Student: The target is a DNA-binding protein from Hyphomicrobiaceae.

Its sequence is: MNADPILETEPPLAPLAVAPDIAAKIAGVGRTTIYASIASGQLRSLKIGNRRLIMVEWIREWLASAEQSSPEGSGNAR

The starting minibinder is: SRREEILEFREEIHRELSEILADVEAMIAARKAKKKRSKKIKEEIKKLERDKKILKALMRGNNEPFDEQLAAA

Backbone model:
Amino acid sequence: MNADPILETEPPLAPLAVAPDIAAKIAGVGRTTIYASIASGQLRSLKIGNRRLIMVEWIREWLASAEQSSPEGSGNAR
Amino acid sequence: SRREEILEFREEIHRELSEILADVEAMIAARKAKKKRSKKIKEEIKKLERDKKILKALMRGNNEPFDEQLAAA
């Protein structure tokens, strides 16, 4: 079970889809990093018309992937 | 406060989704305006109309139940 309370949200607030600039704010990274991760396929996205949307759930999965390779005691995700 | 920040954040999200909705509607209108509607154009319209439905559902904040079948695709 995931015991990180900071990333847990109440069920009424999920699921959200956000534009890449908001995804950058959520993840704490630059916009360039978000676009690069979408292009590489590391960050999953949904194409709506000619735009990209990212489910908040996918941001969490992406951050969790980065964390699994981190040493113990480091809480920061890229 | 944290509540105010969350509400402003959700408003920002809604505003951006509204912009994308306008783009999708314009794309649909442009394709419907074409004199010849090939099979490919008709399929594109169908895709865009599904995209519009998904986007509207996201914008309502799940007043409609989030489609269980999206998860089961």
């Amino acid at each position: 079970m995931n015991a990180d309370p900071i990333l847990e949200t109440e069920p009424p607030l999920a699921p959200l889809a956000v534009a890449p600039d908001i995804a950058a704010k959520i993840a704490g990274v630059g916009r360039t990093t978000i676009y690069a991760s979408i292009a590489s396929g590391q960050l999953r996205s949904l194409k709506i018309g000619n735009r990209r949307l990212i489910m908040v759930e996918w941001i969490r999965e992406w951050l969790a992937s980065a964390e699994q390779s981190s040493p113990e005691g480091s809480g920061n995700a890229r | 406060s944290r509540r105010e920040e969350i509400l402003e954040f959700r408003e920002e999200i809604h505003r951006e989704l509204s912009e994308i909705l306008a783009d999708v509607e314009a794309m649909i209108a442009a394709r419907k305006a074409k004199k010849k509607r090939s099979k490919k154009i008709k399929e594109e319209i169908k895709k865009l109309e599904r995209d519009k439905k998904i986007l509207k559902a996201l914008m309502r904040g799940n007043n409609e139940p989030f489609d269980e079948q999206l998860a089961a695709a």

Tutor: Every structure and outcome here is predicted, and none is measured.

Student: The first trial makes I13M and E16Y in the binder's first helix. I13 touches target V18 and I22, while E16 touches I22 near the like-charged target D21. Should this variant bind worse than the start?

Tutor: Yes, it is predicted to, so the start remains the working design. M13 adds target P15 and A19, Y16 meets A19, R51 and L53, and binder I6 reaches target L13. However, binder E12 loses target I22 and its salt bridge to K25, and binder V24 loses target I48. The new side chains may displace the helix.

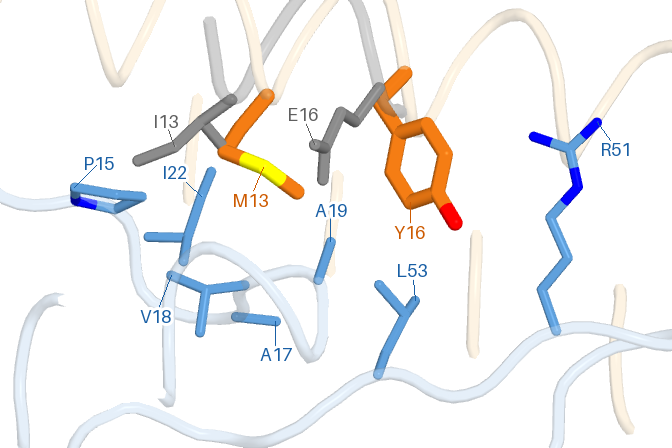
I13M and E16Y, with old side chains gray and new ones orange, beside target residues in blue, including V18, A19, I22 and R51. Here and below, any dashes link polar atoms that lie close in one sampled model; the discussion ignores those that don't recur across predictions.

Student: Binder E19 has no stable contact, while I20 rests against target I48, R51 and L53. Do E19D and I20W improve recognition?

Tutor: No, predicted recognition worsens greatly, and no reliable bound arrangement emerges. Tryptophan may be too large for that site, though its effect cannot be separated from E19D.

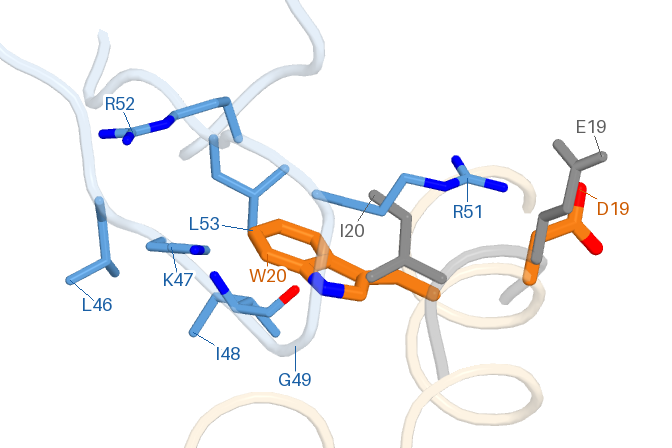
I20W and E19D, laid onto the earlier design's pose, near target I48, R51 and L53.

Student: Binder D23 forms a salt bridge with target R51. Which binds more strongly, D23W or the working design?

Tutor: The working design, by a wide predicted margin. The variant cannot be placed with confidence, plausibly because a bulky ring replaces the charge that pairs with the arginine.

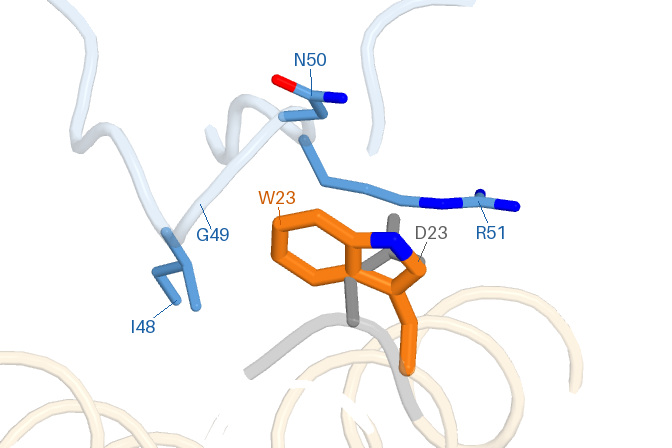
D23W beside target I48, G49, N50 and R51.

Student: Binder F9 lies against target I22 and I26, and L58, in the second helix, against target A17. Should F9A with L58Q bind worse?

Tutor: Yes, far worse in the prediction, with no dependable pose. Both mutations remove hydrophobic surface from the interface, so either could be responsible.

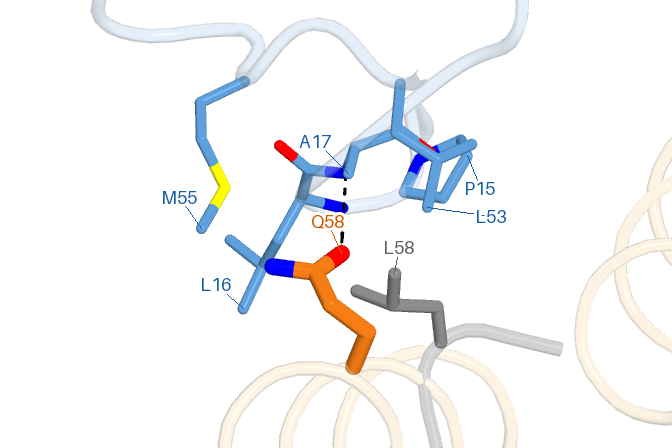
L58Q near target L16, A17 and M55.

Student: Binder I13 contacts target V18 and I22, and F66 only grazes target M55. Do I13F and F66Y improve recognition?

Tutor: No, modelled recognition worsens. Y66 settles against M55, but F13 meets target P15 and A17 instead of the old partners. Binder E12 and E16 lose target I22, and binder I20 loses target I48. As with methionine, a larger residue at position 13 may shift the helix, though neither is tested alone.

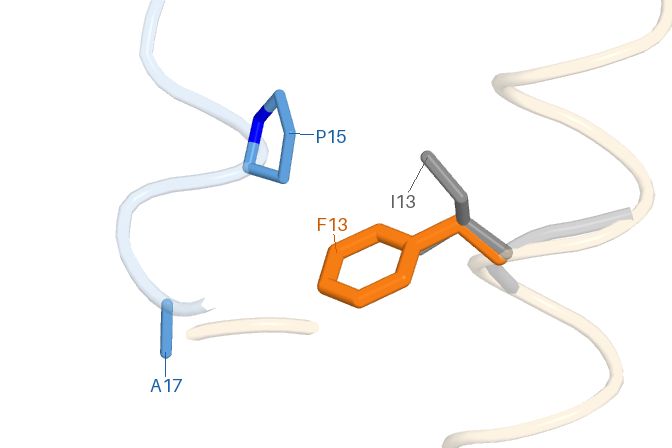
I13F near target P15 and A17, with the old binder laid onto the new pose.

Student: P65, in the binder's second helix, has no lasting target contact. How does P65E rank against the working design?

Tutor: The variant is predicted to bind more strongly and becomes the working design. E65 lies against target L16. Binder N62 now touches L16 too and hydrogen-bonds to the backbone of target A17, while binder E16 gains target A19. Proline disrupts helical hydrogen bonding, so replacing it may let this stretch sit better.

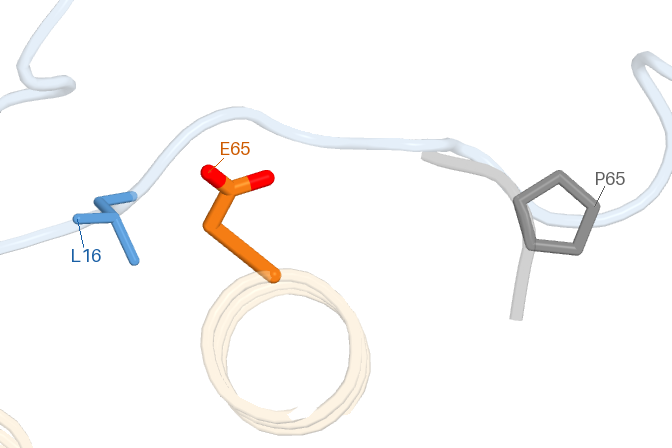
P65E beside target L16, with the old binder laid onto the new pose.

Student: F9M and N62Y change the ring on target I22 and I26 and that asparagine on target L16 and A17. Should we expect weaker binding?

Tutor: Yes, much weaker binding is expected, and the pose is uncertain. Tyrosine may not fit where asparagine meets the backbone, or methionine may replace the ring poorly.

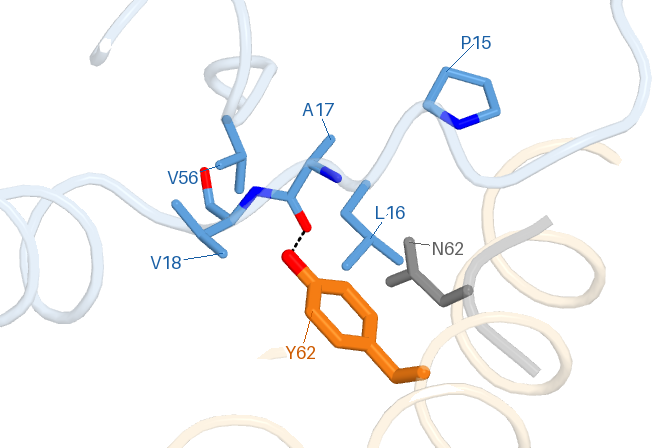
N62Y near target L16, A17 and V18.

Student: Binder L17 touches target L53, while E64 has no regular partner. Do L17R and E64K improve recognition?

Tutor: No, computed recognition falls sharply. Neither new residue keeps a target contact. The likelier cause is a charge placed at leucine's hydrophobic site, although E64K may contribute.

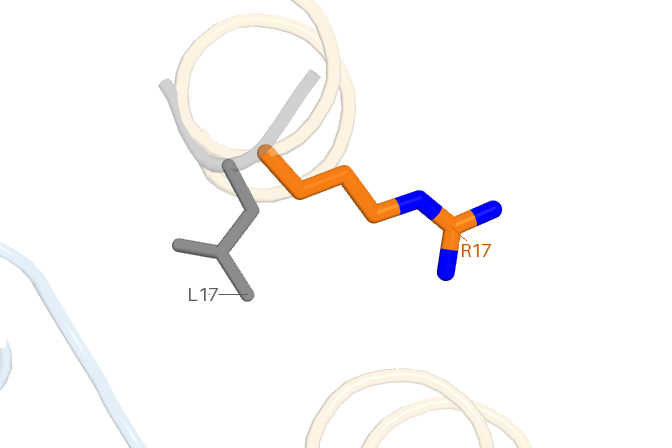
L17R, with the old binder laid onto the new pose and no target residue near enough to draw.

Student: I13V shortens the side chain on target V18 and I22, and Q69E changes a second-helix residue with no stable contact. Which is stronger, this variant or the working design?

Tutor: Neither; they are predicted to be about equal, so the mutations are not kept. V13 retains both partners, and E69 reaches target L13. Position 13 seems to tolerate a smaller branched residue.

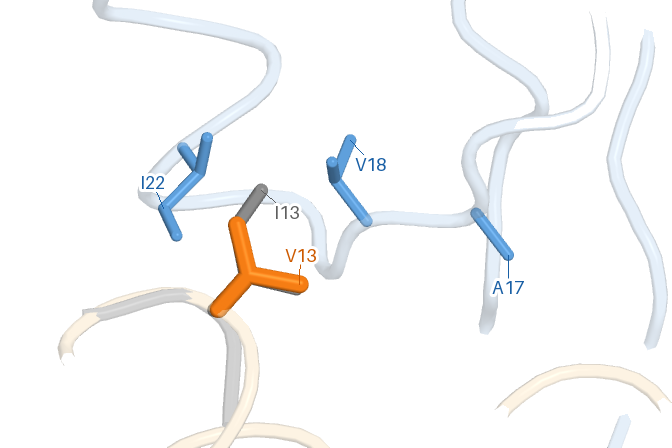
I13V near target A17, V18 and I22, with the old binder laid onto the new pose.

Student: Binder D51 and L55 both touch target I48, and D51 hydrogen-bonds to the backbone of target G49. Should D51F with L55I bind worse?

Tutor: Yes, it is predicted to be far worse, with no trustworthy placement. Phenylalanine cannot make that hydrogen bond, and isoleucine's different branching may also disturb the packing.

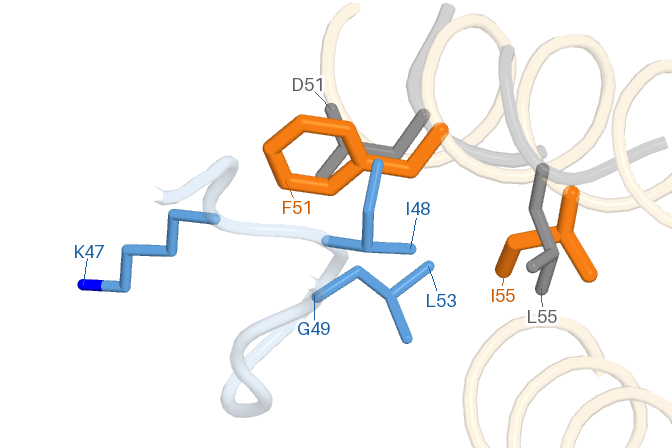
D51F and L55I, laid onto the earlier design's pose, near target I48 and G49.

Student: Binder M27 leans on the target loop at G49 and N50. Does M27Q improve recognition?

Tutor: No, predicted recognition is about the same, and M27 stays. Glutamine only brushes the loop, suggesting that close packing here adds little.

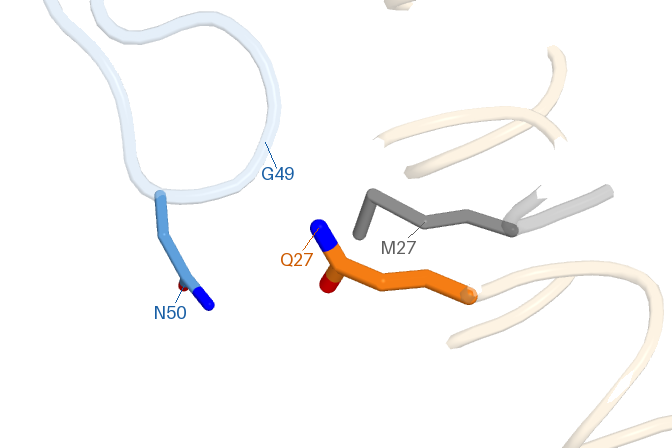
M27Q beside target G49 and N50.

Student: Binder E16 touches target A19 and I22 near D21, while E68 has no steady partner. How do E16G and E68R together rank against the working design?

Tutor: The variant appears stronger in the prediction, so both mutations join P65E in the working design. G16 just grazes A19, R68 finds no partner, and binder I13 loses target I22. Relieving repulsion from target D21 may outweigh the lost packing, but neither mutation is tested alone.

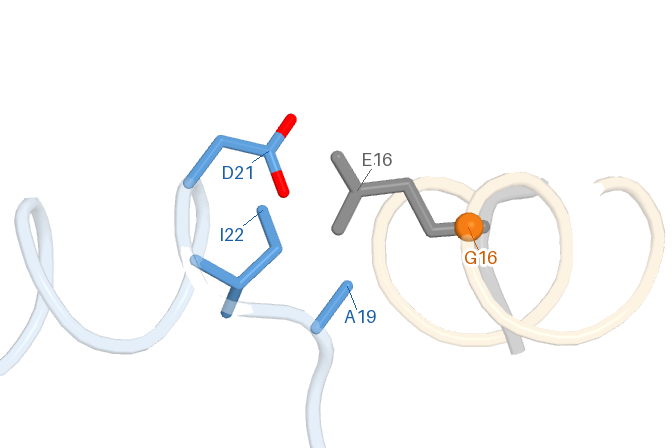
E16G near target A19, D21 and I22.

Student: I54, in the binder's second helix, touches target I48. Should I54K bind worse?

Tutor: No, it is expected to bind about the same, and I54 stays. Lysine still contacts I48, probably through the hydrocarbon part of its side chain.

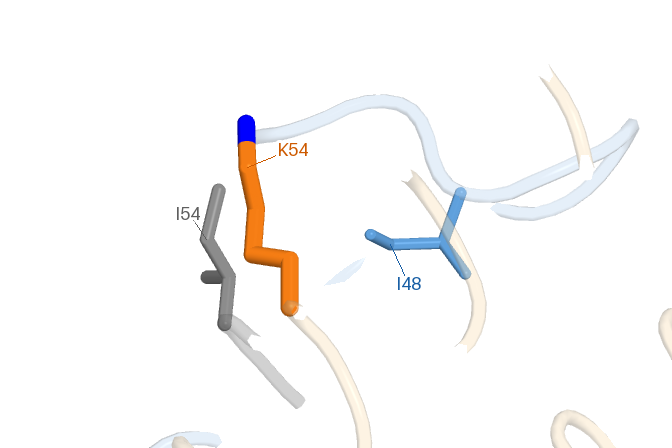
I54K beside target I48.

Student: D23S and M27K alter the salt bridge to target R51 and the packing on target G49 and N50. Does recognition improve?

Tutor: No, it is predicted to worsen. K27 hydrogen-bonds to N50, but S23 hardly reaches R51. Losing the salt bridge would fit both this result and D23W, though the added lysine may share the blame.

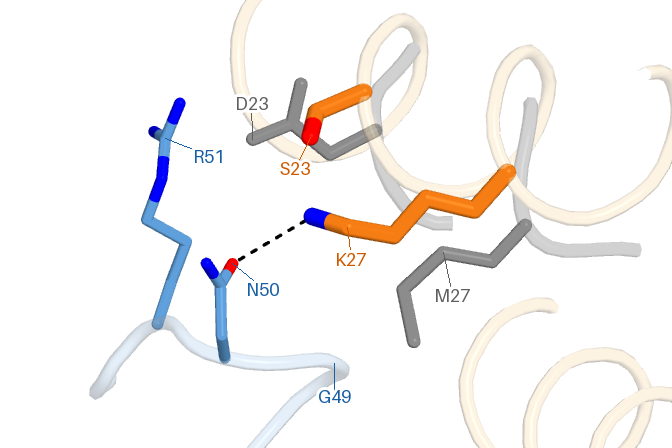
M27K and D23S near target G49, N50 and R51.

Student: Binder F9 covers target I22 and I26, and Q69 lacks a lasting contact. Which binds more strongly, F9L with Q69H or the working design?

Tutor: The working design, by prediction. L9 contacts target I6 instead, H69 reaches target L13, and binder I13 regains target I22. Alanine, methionine and leucine at position 9 all accompany losses, which suggests the ring matters, although each comes with another mutation.

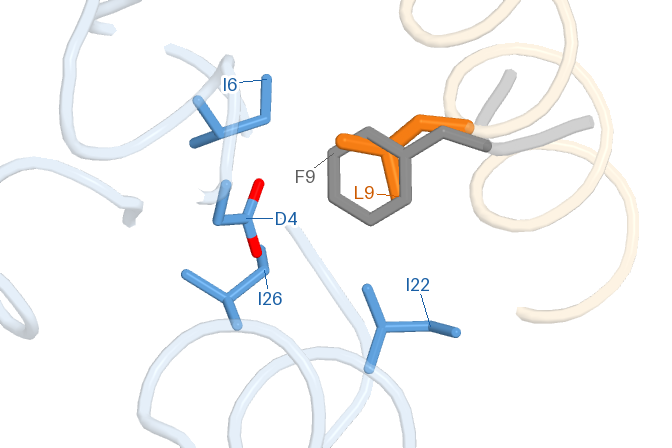
F9L near target D4, I6, I22 and I26.

Student: Binder E19 now lightly brushes target R51. Should E19R bind worse?

Tutor: No, computed binding is about the same, and E19 stays. R19 holds no stable contact, so the charge at this peripheral position seems to matter little.

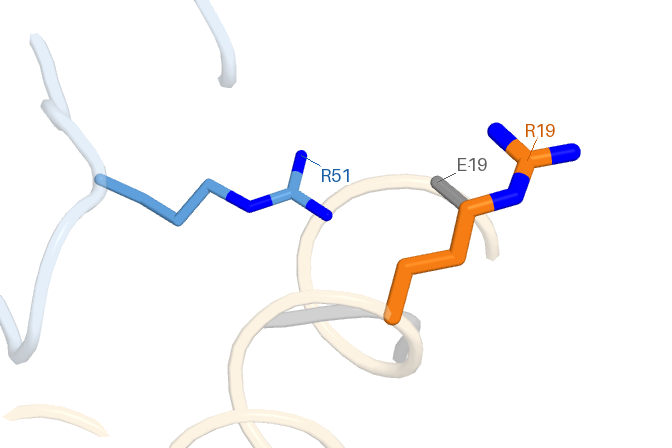
E19R near target R51.

Student: Binder I20 sits against target I48, R51 and L53, while R68 has no regular contact. Do I20M and R68N improve recognition?

Tutor: No, predicted recognition worsens. M20 keeps the same partners and N68 has none, so the contacts do not explain the loss.

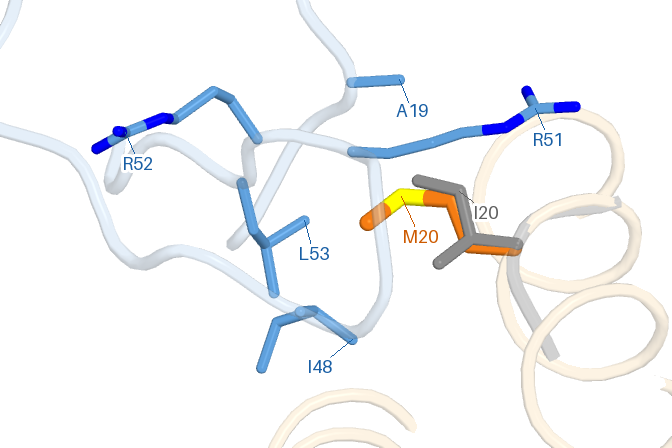
I20M near target I48, R51 and L53.

Student: Which design is best overall?

Tutor: The one carrying E16G, P65E and E68R. It is predicted to bind far better than the start, with a confidently modelled interface.

Its sequence is: SRREEILEFREEIHRGLSEILADVEAMIAARKAKKKRSKKIKEEIKKLERDKKILKALMRGNNEEFDRQLAAA

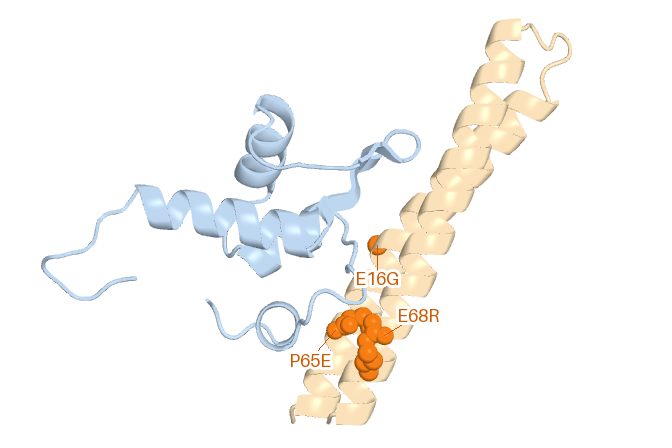
The final complex, with the target pale blue, the binder pale orange and side chains that differ from the start as orange spheres.

Student: What does this target want from a binder?

Tutor: The predictions favor a closely fitted hydrophobic face on the binder's first helix: aromatic F9 on target I22 and I26, isoleucine or valine at 13 on target V18, L17 on target V18 and L53, and I20 against target I48, R51 and L53. Acidic E12 and D23 flank that face, pairing with target K25 and R51. Glycine at binder position 16, near target D21, is favored over glutamate, at least alongside E68R.

On the second helix, they favor keeping L55 and L58 for hydrophobic packing, D51 and N62 for hydrogen bonds to the target backbone, and glutamate rather than proline at 65, beside target L16. Binder positions 19, 27 and 54 tolerate the single mutations tried.

They disfavor larger residues at binder positions 13 and 20, a positive charge at 17, aromatic rings at 51 and 62, and losing the ring at 9 or the acid at 23. Most of these warnings are inferred from paired mutations; only position 23 has a single mutation to support it.